The target was a DUF5615 domain-containing protein from Thermus.

Target sequence: MKILVDMNLSPRWPKVLREAGHEAIWWKEVGAINAPDQALFAWAKEHGYIVLTADLDFPHLLALTGENGPSVLLLRLAYPEPPEATPWVLAALTTHKETLEKGAIAVIGPEKTRLRLLPLR

Starting nanobody, numbered sequentially along the chain: QVQLVESGGALVQPGGSLRLSCAASGFVGRIMYVRWYRQAPGKEREWVAGIEISTGSTSYEDSVEGRFTISRDDARNTVYLQMNSLKPEDTAVYYCAALALDEDGDIYQYWGQGTQVTVSS

Predicted structure:
């Protein structure tokens, strides 16, 4: 799957996701380091990327705009870094592949992954 | 219902070895990942090692890599942590955790009760 990693997460995420067979990119590879969340969000939607983030602003934007994408993986773990968090993200991408391709928010943690279909109503 | 039961915790001398077991029962869905955590007195719980059940792929926290080995026995539905070259700083309660699908298809993390490992001269 195509994953855009938010700059606020560990720089190890793109490598780990690529090793698992995904197309993963670091936001600064395609955009300004200090770009607003809305720019990252719009770029991800335009290019068909799922956003990996711990920032509640992304789900909030989806709720306010009623958009049907980009899909978001929202990390709600105490330790949202590889290798500890890796199983959560990979499990979500494998288990919910089709739903994430159609448009969804996957809230990962603290105890389970919860899925919300887009658009949020 | 769903259980993870750790065993094998003991008092050992520095340089010694132990094997911990994590036996799983009552799971409705497939277990995707099994992980070991530990918590020393007065410290936060920390991730130690993990294994992806379908592939056997393993990962380790830096301070235990080369000393600890995680493995599985699919016939017994059990995961092991072989701990070699034990040090006093390995003293902790060791917990098993599993990422598995529940009956609704959600990814959920289950926890065992823990087993005490004490490394003391």

Nothing here was measured: the structures and the effects on binding all came from a structure prediction model.

## Variant 1: L99I

L99, in the binder's CDR3, rested against target P87 and W88. My read on the prediction for L99I was that it probably made no real difference to affinity, so the parent stayed. I99 kept the contact with W88 but gave up P87, which suggested that a hydrophobic side chain of the same size could stand in for leucine.

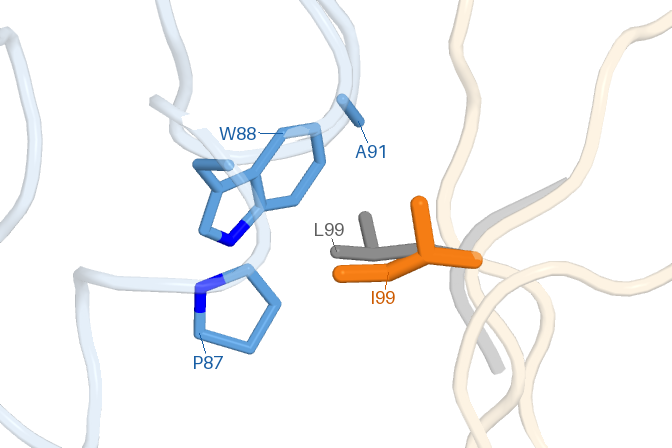
L99I beside target P87, W88 and A91, with the old side chain gray, the new one orange and the target's residues blue. Only one of the repeated predictions is pictured each time, with dashes for its possible hydrogen bonds; the text goes by what most predictions agree on, which may be fewer bonds.

## Variant 2: I107R

I107 in CDR3 nestled among target W88, A91, A92, T95 and T113, and its backbone hydrogen-bonded to that of T113. With I107R applied, predicted binding was greatly reduced. The model could not place this variant reliably, presumably because a long, charged side chain did not suit such a nonpolar site.

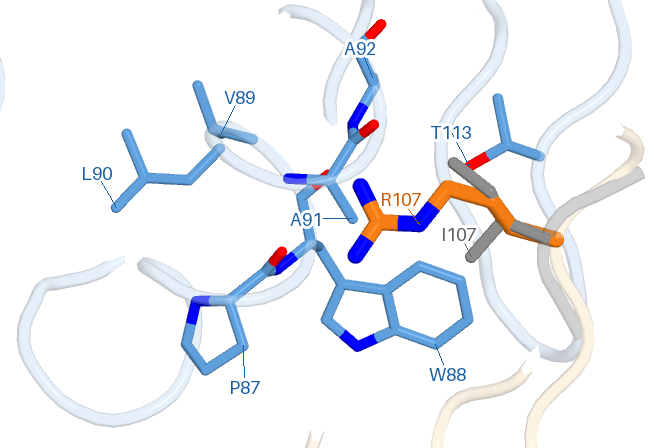
I107R laid onto the parent's pose, with target residues including W88, A91, A92 and T113.

## Variant 3: Y33L

In CDR1, Y33 lay against target P87. Variant Y33L, modelled against the target, showed a large loss in predicted affinity. No trustworthy complex emerged. Aromatic rings often stack well on proline, and I suspected that leucine, although hydrophobic, could not replace that flat face.

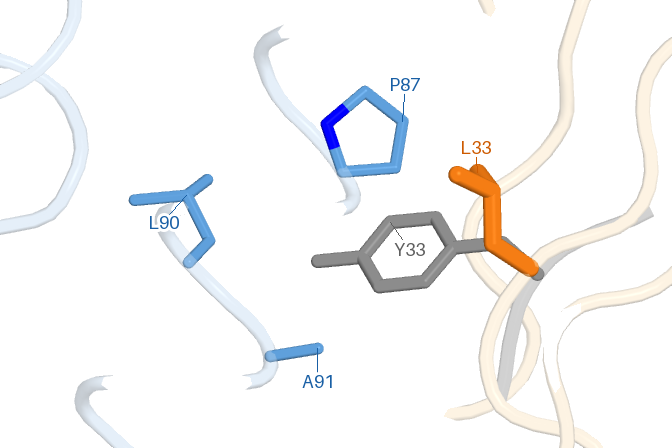
Y33L superimposed on the parent's pose, near target P87, L90 and A91.

## Variant 4: L99T

L99T put a small, polar residue where the binder's leucine had met target P87 and W88. The predicted verdict for binding was severe impairment, and the binder's placement became uncertain. Isoleucine shares threonine's beta branch and had been tolerated, so the likelier trouble was lost hydrophobic bulk or the added hydroxyl.

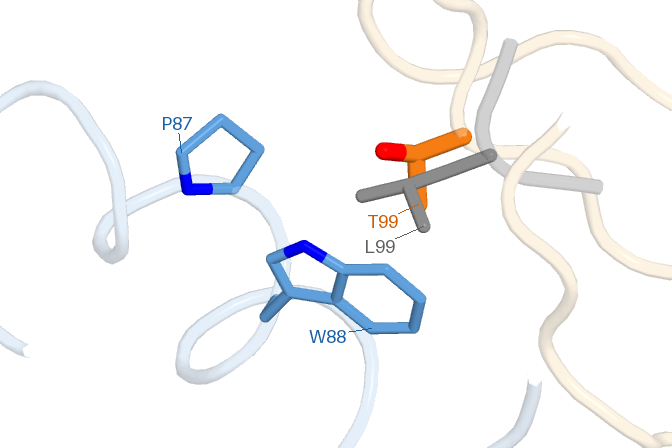
L99T next to target P87 and W88.

## Variant 5: Y108D

Y108 in CDR3 leaned on target E111 and K112. Modelling suggested that, upon Y108D, the binder lost affinity. D108 touched K112 and formed a salt bridge with it, and binder D102 gained a bridge to the same lysine. However, the E111 contact disappeared, as did the hydrogen bond from framework Y37 to target E84. The new ion pairs may not have repaid those losses and the cost of placing an acid near E111.

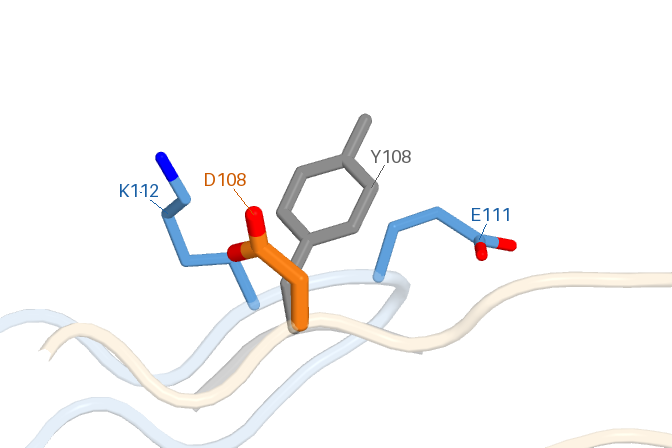
Y108D alongside target E111 and K112.

## Variant 6: Q109F

Q109 in CDR3 lay against target W88 and made a main-chain hydrogen bond with target E111. I read the prediction for Q109F as a probable large loss in affinity. There was no dependable pose to inspect, but a rigid ring might have crowded W88 and pulled the paired backbones apart.

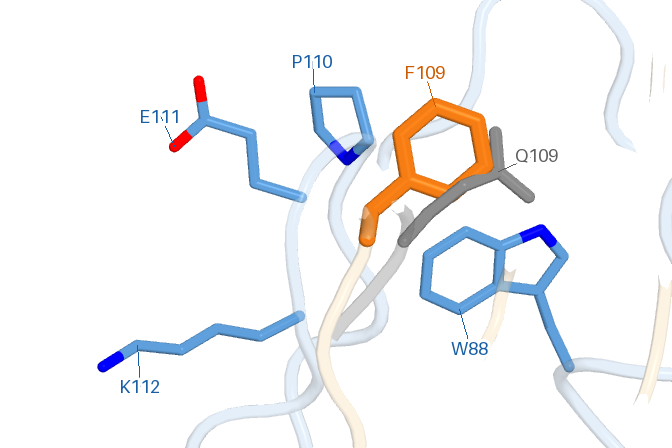
Q109F with target W88, P110, E111 and K112.

## Variant 7: I107H

I107H replaced the binder isoleucine that sat between the target's W88–T95 helical stretch and T113. With this substitution, binding was predicted to be much weaker, and the model settled on no convincing arrangement. Histidine is mostly neutral, so polarity and shape seemed to matter here even without a full charge.

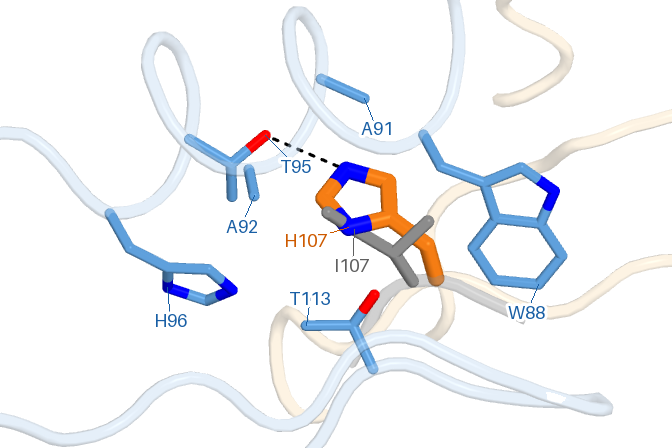
I107H among target W88, A91, A92, T95, H96 and T113.

## Variant 8: Y33T

Y33T removed the CDR1 ring that covered target P87. Assessed against the target, the variant showed a steep drop in computed affinity. Its binding mode was unresolved, as it had been with leucine. Threonine probably offered too little surface to the proline, again pointing to a need for the ring.

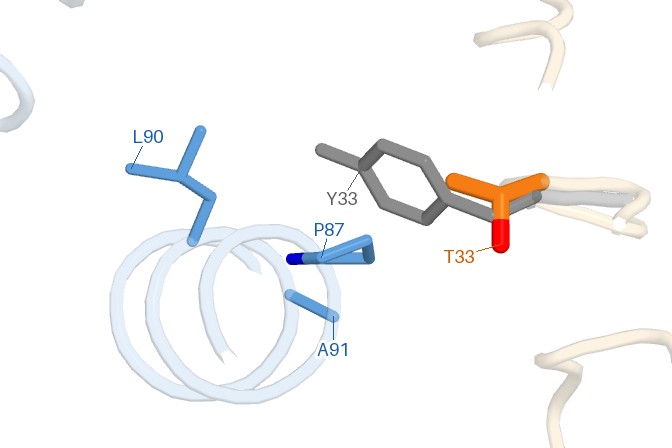
Y33T near target P87, L90 and A91.

## Variant 9: D106E

D106 in CDR3 sat against target K112 and formed a salt bridge with it. When D106E was introduced, the predicted verdict was improved binding, and this variant became the parent. E106 kept the salt bridge without the close packing. The extra methylene may have let the carboxylate meet the lysine in a more relaxed geometry.

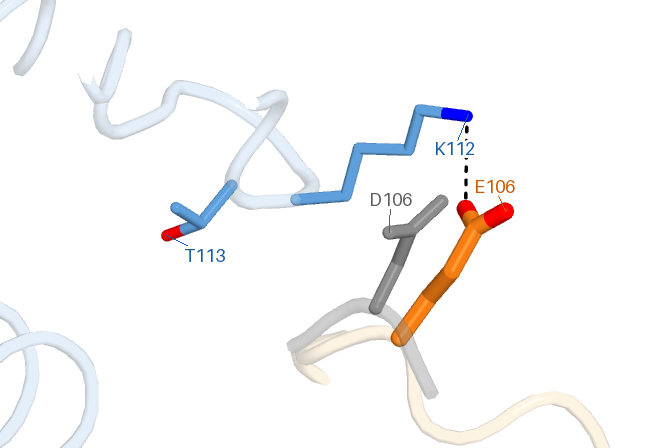
D106E beside target K112 and T113.

## Variant 10: Q109Y

In the new parent, binder Q109 still contacted target W88 and paired with the backbone of E111. Modelling indicated that Q109Y cost the binder much of its affinity. The complex could not be predicted with confidence. Tyrosine behaved like phenylalanine, so a hydroxyl apparently did not make a bulky ring acceptable.

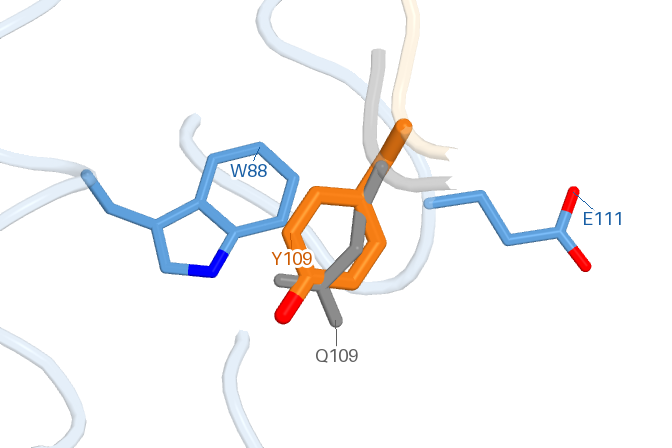
Q109Y overlaid on the parent's pose, with target W88 and E111.

## Variant 11: Q109H

Q109H put a smaller, polar ring in place of the same glutamine, next to target W88 and E111. My read on this prediction was probably a large loss in affinity, with no well-defined docking. Histidine can donate and accept hydrogen bonds much as an amide does, so glutamine's slim, flexible shape was likely what the site needed.

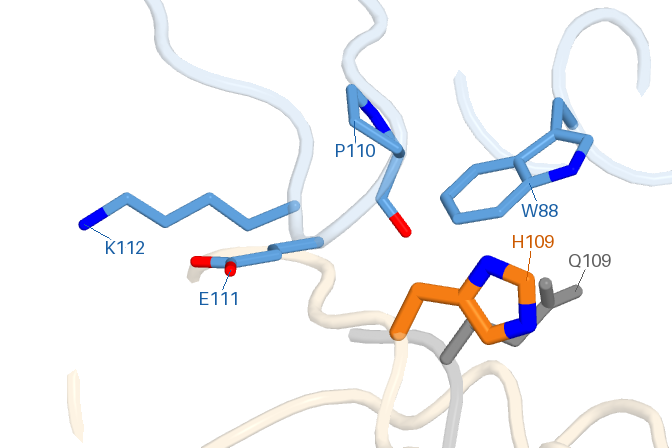
Q109H near target W88, P110, E111 and K112.

## Variant 12: L99M

L99M exchanged the binder's branched leucine, on target P87 and W88, for a longer, unbranched chain. With it applied, expected binding fell sharply. M99 still touched both residues, but framework Y37 lost its hydrogen bond and its packing with target E84. I inferred that methionine had disturbed the neighbouring part of the interface while preserving its own contacts.

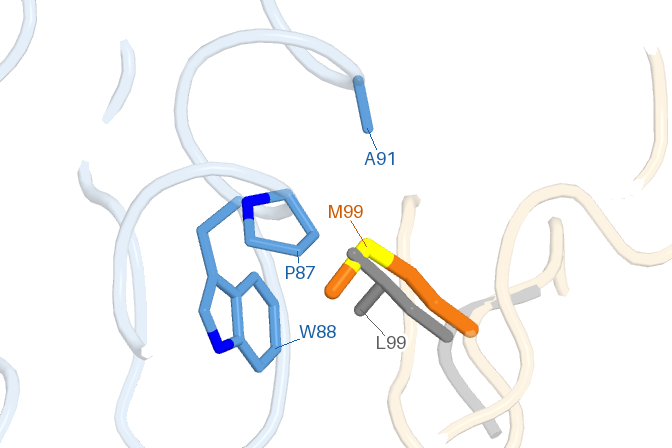
L99M with target P87, W88 and A91.

## Variant 13: Y33F

Y33F took the hydroxyl off the CDR1 tyrosine that lay on target P87. Modelled against the target, the variant showed a gain in affinity, and it became the parent, now carrying Y33F+D106E. F33 held on to P87 and also reached target L90. Unlike leucine or threonine it preserved the ring, which probably settled better against this nonpolar patch without the hydroxyl.

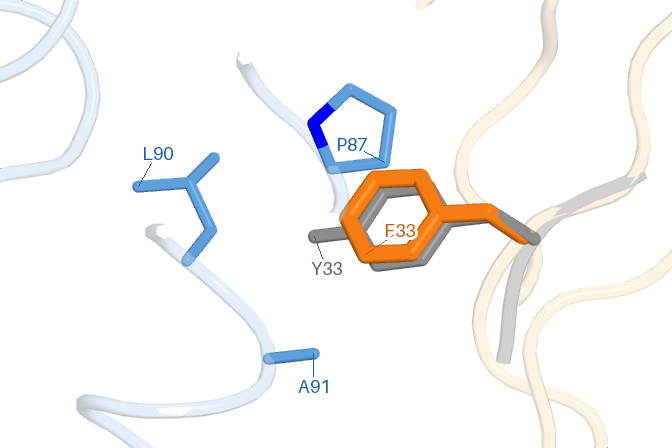
Y33F beside target P87, L90 and A91.

## Variant 14: I107E

I107E introduced an acid where the binder's isoleucine contacted target W88, A91, A92, T95 and T113. The computed verdict was heavily impaired binding, and no reliable structure of the complex resulted. Burying a carboxylate would be costly there. Together with arginine and histidine, this argued that the site preferred a compact, nonpolar side chain.

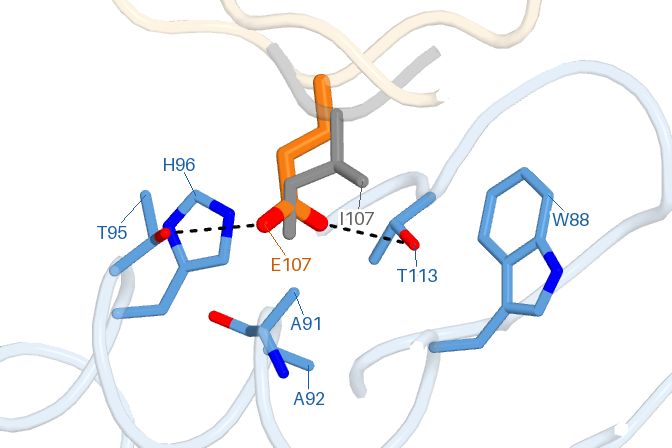
I107E among target W88, A91, A92, T95, H96 and T113.

## Variant 15: E106F

In the model of the current parent, binder E106 only grazed target K112 and T113. Modelling suggested that, upon E106F, the binder lost a great deal of affinity. F106 made similarly faint contact, so the contacts did not explain the result. Losing the attraction to K112 was one possibility, since both aspartate and glutamate had bridged to it in earlier models.

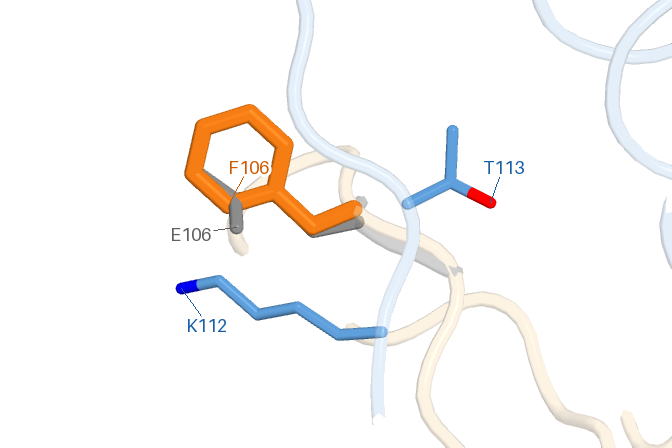
E106F next to target K112 and T113.

## Variant 16: Y108V

Binder Y108 by now rested on target K112 alone. My read on the prediction for Y108V was a probable gain in affinity, and the substitution was kept. V108 merely brushed target E111 and K112, so direct contact did not account for the gain. Valine favors an extended backbone and may have steadied the main-chain hydrogen bonds of its neighbours, I107 and Q109, without the charge that aspartate had brought.

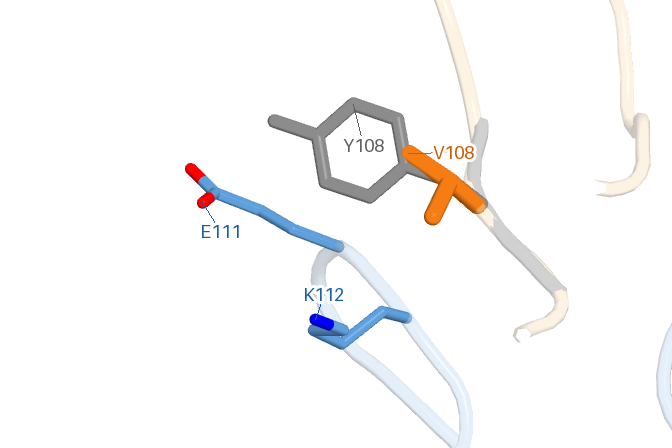
Y108V alongside target E111 and K112.

## What the predictions favored

The best design was Y33F+D106E+Y108V. It was predicted to bind far better than the starting nanobody, and its interface was modelled with confidence.

Final sequence: QVQLVESGGALVQPGGSLRLSCAASGFVGRIMFVRWYRQAPGKEREWVAGIEISTGSTSYEDSVEGRFTISRDDARNTVYLQMNSLKPEDTAVYYCAALALDEDGEIVQYWGQGTQVTVSS

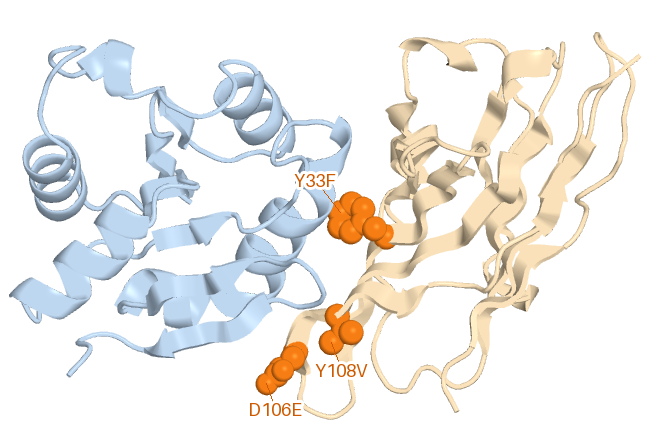
The whole final complex, with the target pale blue, the binder pale orange and the side chains of Y33F+D106E+Y108V as orange spheres.

The predictions favored a binder that covered the target's helical surface from P87 to T95 with closely fitting hydrophobic side chains. That meant isoleucine at binder position 107, leucine or isoleucine at 99, and an aromatic ring at 33, preferably phenylalanine. Alongside these, the backbones of binder I107 and Q109 paired with target T113 and E111. This stretch did best with glutamine at 109, valine at 108, and an acid at 106, preferably glutamate, which formed a salt bridge with target K112 in the final model.

The remaining contacts were never varied, so their preferences stayed untested. Binder M32 touched target A91, R35 and Y37 hydrogen-bonded to target E84, W47 lay against target P83 and E84, and E44 hydrogen-bonded to target Y79.

The predictions disfavored charged or polar residues at binder position 107, rings at 109, leucine or threonine at 33, threonine or methionine at 99, phenylalanine at 106 and aspartate at 108. Extra contacts were a poor guide on their own: new salt bridges accompanied a predicted loss at 108, while a valine that hardly met the target brought a predicted gain.